Mutating a nanobody against a bacterial DUF1844 domain-containing protein

Target sequence: MDEKSAGGIDFYTFVLSLASSAFVHLGDAPHPDTGLPGKPDLALAHQTIDILAMLREKTKGNLTAEEEQFIDHLLTDLRLRYVSRQGGKPE

Starting nanobody: QLQLVESGGGLVQAGGSLRLSCTASGSTFAMGWFRQGPGKEREFVAVIVVGAGYTYYVDSVKGRFTISRDNAKNTLYLQMNSLKSEDTAVYYCAASRGIDFGSDLYWGKGTRVTVSS

Predicted structure:
């Protein structure tokens, strides 16, 4: 592999690139520049989750079954983390 | 530049196990495995997000493969159990270092896994 893949961005890696901002702003992953957990920013986390949800809707009918399962699984996980960070109650 | 070095590939009988390793030369945000079988396009296998512990596996390997990471060593693992001939491929480690759109994505050179019947 030379630079980044010549055929463009892979769907999995693109979706994970977007999701990484959400994980960091939820406080669930270290910030790549500092290596430390940052202060959560739930507004930015929510915005990033909404962007991913829009991507899922706009790609409807154009994803493989495996790609659909991946983005749906990721969105579900991120939404649960978001609710947990708001102090929402399970059940 | 981030360098990724895979190891652990080899020849194994069907039903057997292998553990692949991938050591990164620096900090990573997300790491994963892709594979390319003979005459096939490269396909996604599994991913882990560092810190958050999020993991995802394609259906064909669920229950047989486990992705994990040793954060102190910047080393990604893929434990492959119950191997099948269709798992024969060159396995590539991939990693992202950033959170910005278009962040650099890095690839290893691959490690070959051959599953004999």
């Amino acid at each position: 592999m030379d630079e980044k893949s010549a055929g463009g961005i892979d769907f999995y890696t693109f979706v994970l690139s977007l999701a990484s901002s959400a994980f960091v702003h939820l406080g669930d992953a270290p910030h790549p520049d500092t290596g430390l957990p940052g202060k959560p920013d739930l507004a930015l986390a929510h915005q990033t989750i909404d962007i991913l949800a829009m991507l899922r809707e706009k790609t409807k009918g154009n994803l493989t079954a495996e790609e659909e399962q991946f983005i749906d699984h990721l969105l579900t996980d991120l939404r649960l983390r978001y609710v947990s960070r708001q102090g929402g109650k399970p059940e | 530049q981030l360098q990724l070095v895979e190891s652990g590939g080899g020849l194994v009988q069907a039903g057997g196990s292998l553990r692949l390793s991938c050591t990164a030369s620096g900090s990573t945000f997300a790491m994963g495995w892709f594979r390319q079988g003979p005459g096939k396009e490269r396909e996604f296998v599994a991913v882990i997000v560092v810190g958050a512990g999020y993991t995802y596996y394609v259906d064909s390997v669920k229950g047989r493969f486990t992705i994990s990471r040793d954060n102190a060593k910047n080393t990604l693992y893929l434990q492959m159990n119950s191997l099948k001939s269709e798992d024969t491929a060159v396995y590539y480690c991939a990693a992202s270092r950033g959170i910005d759109f278009g962040s650099d994505l890095y690839w290893g050179k691959g490690t070959r896994v051959t599953v004999s019947s």

The site is mostly helical, with loops at its edges. Binder Y54 and Y56 lie along the target helix that carries Q69, F70, H73, L74 and D77. Binder V49, A52 and Y54 gather around target F23, while binder F34, F44 and V47 cover target T13, Y12 and L16. Binder F29 and I99 sit over target S20 and V24, with I99 reaching the loop at H31 and P32.

Numbering is sequential along each chain and follows no antibody scheme. All structures and binding outcomes here are computed, not measured. Each mutant is made from the best design so far, the template, and compared with it.

1. Y54V against the template: the predicted advantage goes to the template, by a wide margin. The tyrosine rests on target F23, H73, L74 and D77 and hydrogen-bonds to H73. The mutant cannot be placed reliably, probably because valine is too short to span that surface.

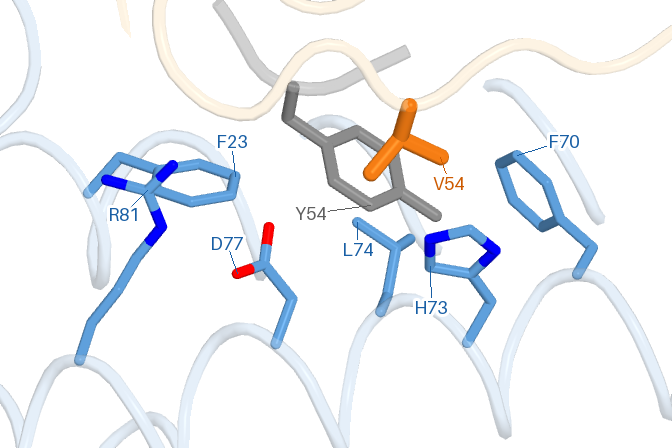
Y54V near target F23, H73, L74 and D77, with the old side chain gray, the new one orange and target residues blue. Each close-up shows one of several predicted models, with close polar atoms joined by dashes; the discussion ignores those that don't recur across predictions.

2. Y56H is expected to come out far behind the template. The tyrosine lies against target Q69, F70 and H73 and hydrogen-bonds to the F70 backbone. In this setting the smaller, more polar ring may fail to replace those contacts, but there is no trustworthy complex to inspect.

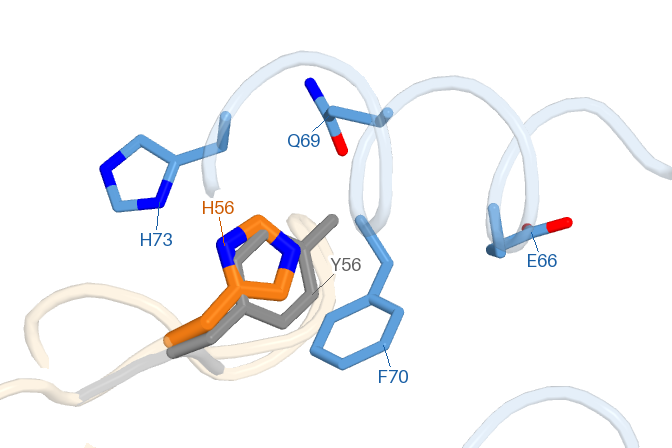
Y56H beside target E66, Q69, F70 and H73.

3. The Y56M, D100M, L105M mutant is predicted to bind far less tightly than the template. It removes the ring beside target F70, an aspartate that grazes target S17 and a leucine on target T13. No convincing binding mode emerges, and the three effects cannot be separated.

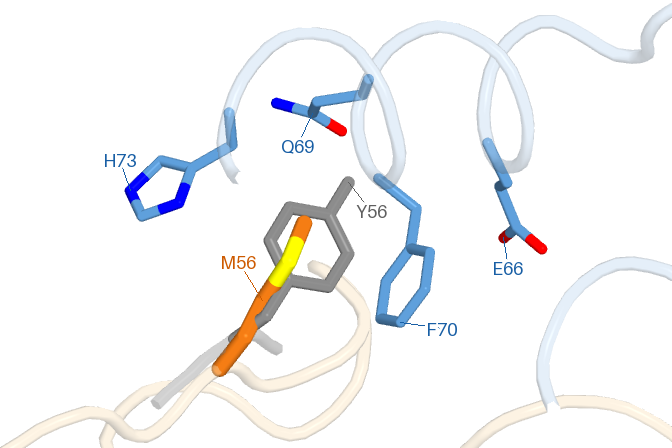
Y56M with target Q69, F70 and H73.

4. For V49G, Y56L and L105Q, the computed verdict is weaker binding. Glycine gives up target F23, and leucine reaches target Y12 and F70 without the tyrosine's hydrogen bond. The binder shifts, breaking the backbone pairing of its A52 with target D28. Glutamine gains a hydrogen bond to the target D10 backbone, apparently too little compensation.

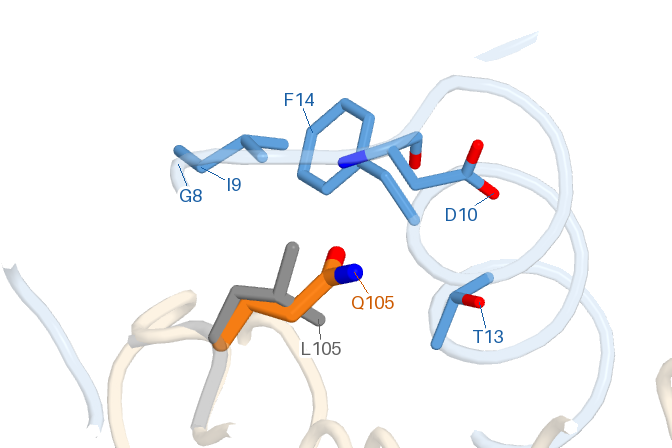
L105Q near target I9, D10 and T13, with the old binder superposed on the new pose.

5. With F29Y, V49N and A52S, the modelled binder holds the target far less tightly. The original residues cover target S20, F23, V24 and D28. Adding polar groups around this partly hydrophobic patch may be costly, though the mutant's placement is too uncertain to say.

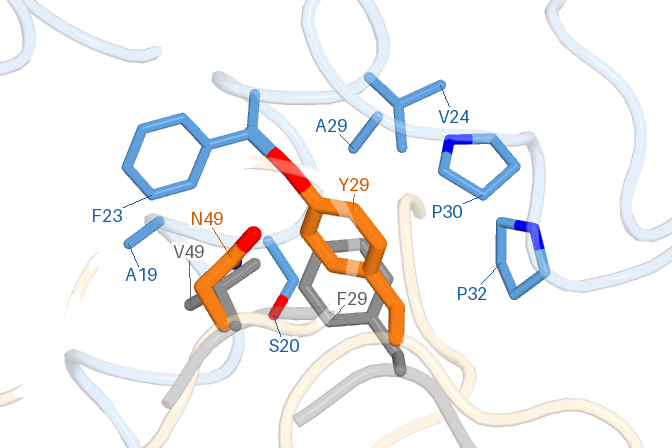
F29Y and V49N around target S20, F23 and V24.

6. A30Y, Y54F and I99L against the template: the predicted advantage goes to the mutant. Alanine has no steady contact, whereas the new tyrosine reaches target L16 and hydrogen-bonds to the T13 backbone. Phenylalanine keeps the packing at position 54 without the bond to target H73, suggesting that the ring matters more than the hydroxyl. Leucine touches less than isoleucine does. No single mutation can take the credit, and all three enter the template.

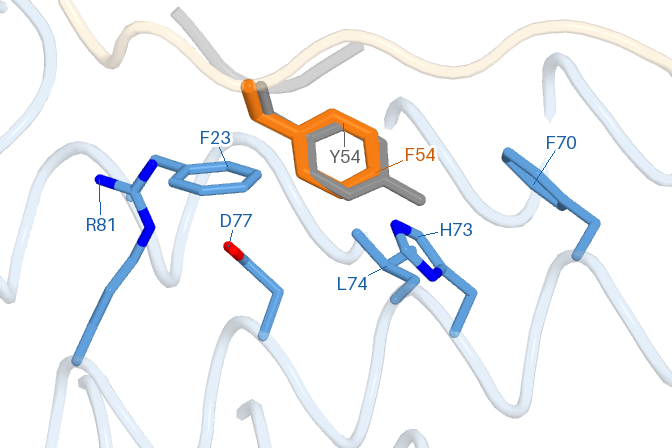
Y54F among target F23, H73, L74 and D77.

7. F29S with V47W is predicted to fall far behind the template. Serine trades the ring's packing on target S20, V24 and P32 for a hydrogen bond to S20, while tryptophan, for all its bulk, only keeps the contact with target L16. Binder A52 also loses target F23 and R81. Lost nonpolar contact is a plausible cause.

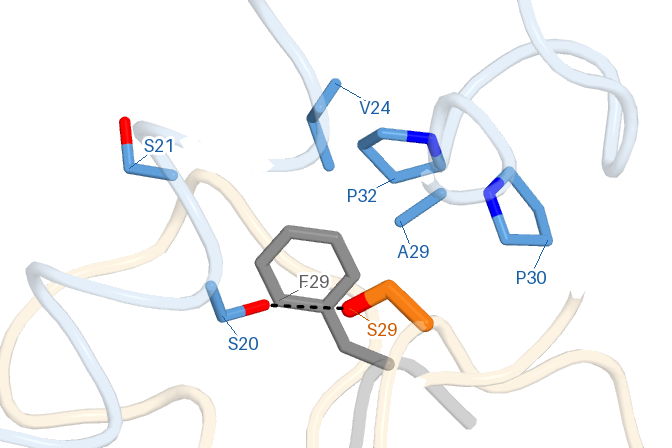
F29S beside target S20, V24 and P32.

8. Taken alone, A52Y is expected to bind less tightly than the template. The tyrosine reaches target D77, L78 and R81 and hydrogen-bonds to D77, but alanine's backbone pairing with target D28 disappears, and binder F54 leaves target F23. The larger side chain seems to disturb more than it adds.

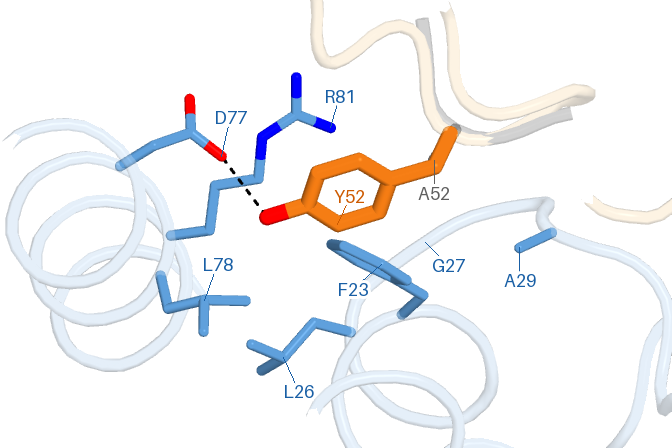
A52Y near target F23, D77, L78 and R81.

9. For G51D, the computed verdict is improved binding. Glycine only brushes target D28 and P30, whereas aspartate rests against P30. Binder L99 also gains a backbone hydrogen bond to target S20, although binder Y30 loses its bond to target T13. Added packing or a less flexible loop could explain the gain. D51 joins the template.

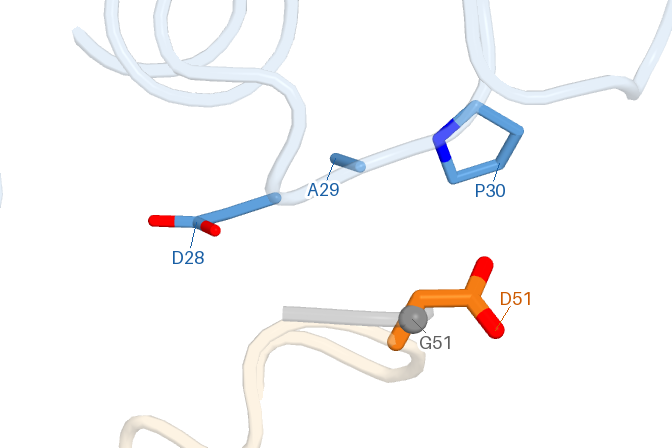
G51D beside target D28, A29 and P30.

10. With F54Y, Y56S and L105S, predicted binding is far weaker, and no dependable complex forms. Tyrosine at 54 is accommodated in the starting design, so suspicion falls on the serines. They replace a ring on target Q69, F70 and H73 and a leucine on target I9 and T13, and are probably too small to cover either patch.

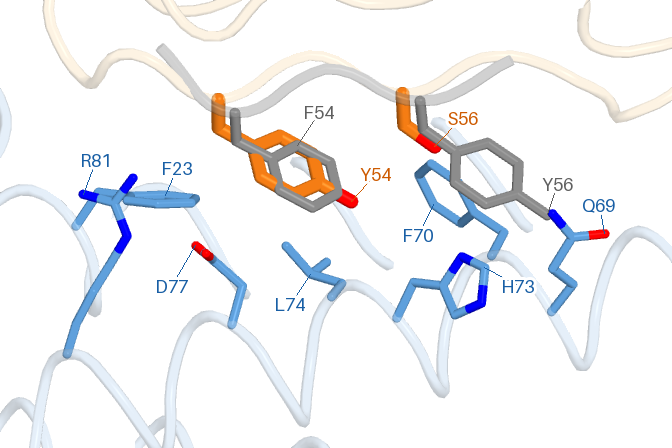
F54Y and Y56S along target Q69, F70, H73, L74 and D77.

11. D51M and F54Y against the template: a predicted tie. Methionine contacts target P30 as aspartate does, hinting that charge is not essential here. Tyrosine restores the hydrogen bond to target H73, but the pair brings no net gain and the template is kept.

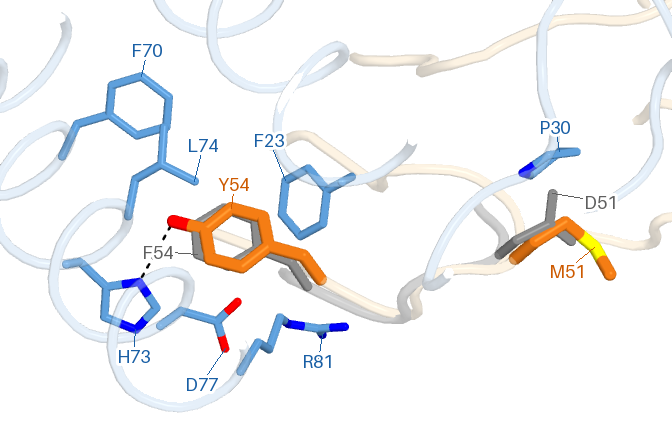
F54Y and D51M with target F23, P30, H73 and D77.

12. V49I, Y56V and L105Y together are expected to finish far behind the template. Isoleucine stays on target F23 and the new tyrosine adds target G8, but valine retains only target H73, losing Q69 and F70. The binder shifts. Shortening residue 56 is a likely contributor, though it is not tested separately.

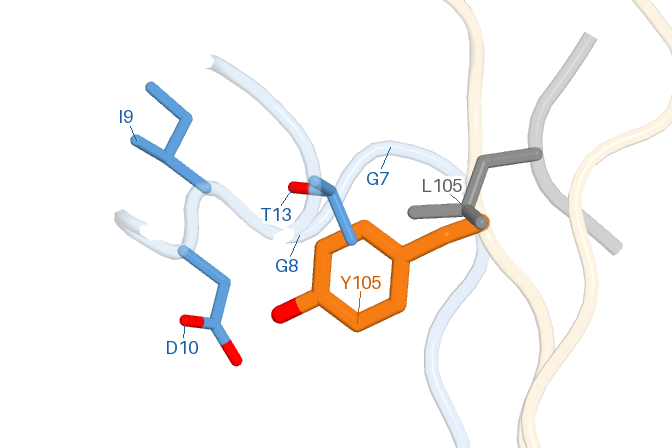
L105Y near target G8, I9 and T13.

13. The F29P, L99V, L105I mutant is predicted to bind about as tightly as the template. Proline sits on target S20 and V24, valine on V24 and P32, and isoleucine on T13. These nonpolar replacements seem adequate together, even with binder A52 losing its backbone bond to target D28. None is carried forward.

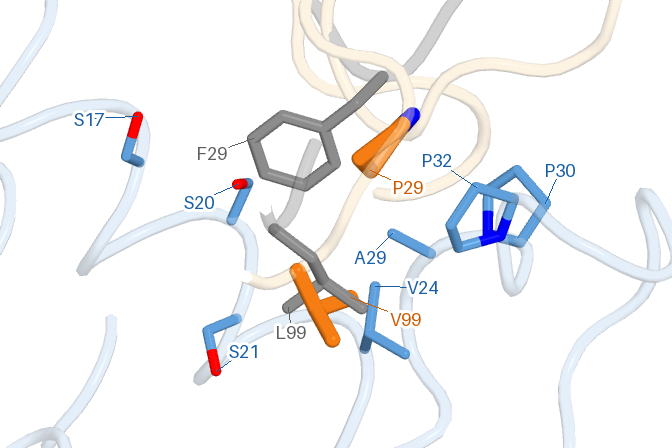
L99V and F29P around target S20, V24 and P32.

14. For R97W with F101L, the computed verdict is poorer binding. Residue 97 only skims target P32 in either form. Phenylalanine covers target F14, S17 and L18, while leucine keeps just L18, and binder A52 comes away from target D28. The smaller footprint may explain the loss, but removing the arginine could also matter.

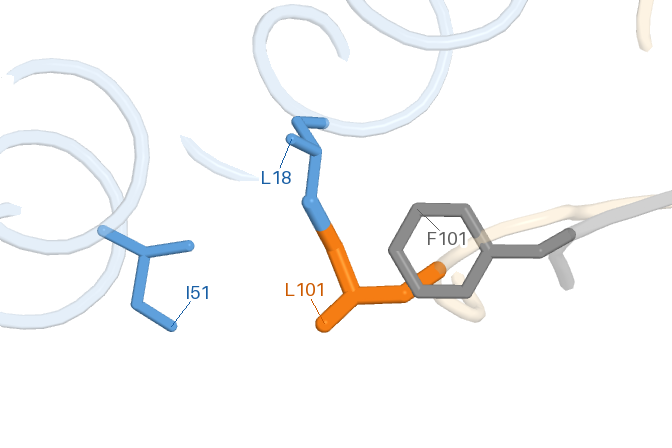
F101L near target L18 and I51, with the old binder superposed on the new pose.

15. With V49N and Y56H, the modelled binder holds the target more tightly. It settles into a shifted position, where histidine lies on target Q69, F70 and H73 and hydrogen-bonds to H73, replacing tyrosine's bond to Q69. Asparagine largely releases target F23, and binder S27 and F29 gain target P32. Both mutations appear in heavily losing mutants (2 and 5), so their value seems to depend on each other or on the intervening changes; the contacts do not settle which. Both enter the template.

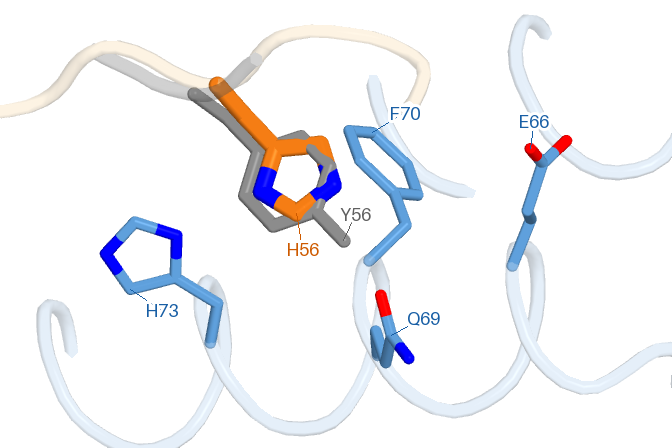
Y56H with target E66, Q69, F70 and H73.

16. S27Y, V47F and G98N against the template: the predicted advantage lies heavily with the template. Serine contacts target P32, valine contacts L16, and glycine lies just within reach of S20, S21 and V24. Every replacement is larger, so crowding is plausible, but no reliable structure is available to confirm it.

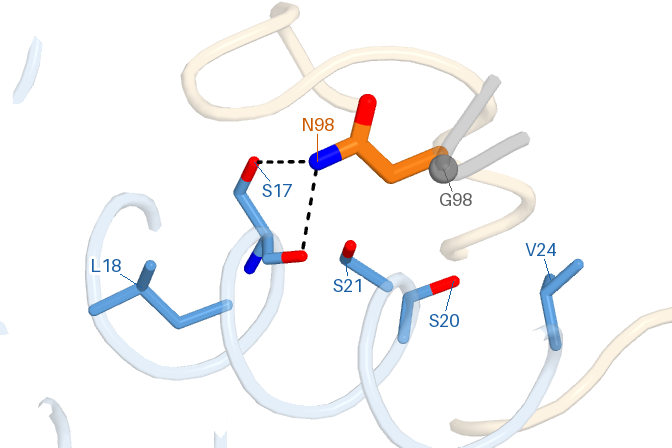
G98N beside target S17, S20, S21 and V24.

The best design is mutant 15, which carries A30Y, V49N, G51D, Y54F, Y56H and I99L and is predicted to bind far better than the starting nanobody.

Final sequence: QLQLVESGGGLVQAGGSLRLSCTASGSTFYMGWFRQGPGKEREFVAVINVDAGFTHYVDSVKGRFTISRDNAKNTLYLQMNSLKSEDTAVYYCAASRGLDFGSDLYWGKGTRVTVSS

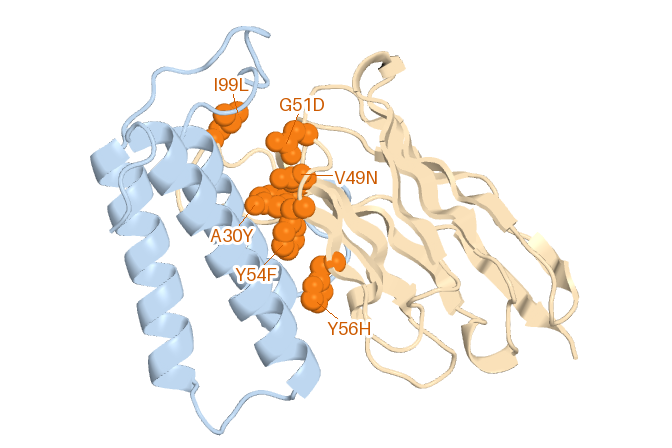
The whole final complex, with the target pale blue, the binder pale orange and side chains that differ from the start as orange spheres.

The predictions favor rings along the target helix around H73. Binder position 54 takes phenylalanine or tyrosine, while valine is very costly. Position 56 takes tyrosine or, in the final setting with N49, histidine. Every mutant lacking a ring at 56 loses, although each also alters L105.

On the neighbouring helix, they favor largely nonpolar cover: binder Y30, F34, F44, V47 and L105 over target Y12, T13 and L16, and binder F101 on target L18. Binder positions 29 and 99, near target V24 and P32, tolerate some other nonpolar shapes. Position 51 does better with aspartate than glycine, and methionine appears acceptable. In the final model, binder D51, R42 and R97 form salt bridges with target R81, D10 and D33, respectively.

The predictions argue against tyrosine at 52 and, less directly because other mutations come with them, against bulky rings at 47, hydroxyl-bearing residues at 29 and a smaller side chain at 101. They generally favor preserving broad packing over trading it for a new hydrogen bond.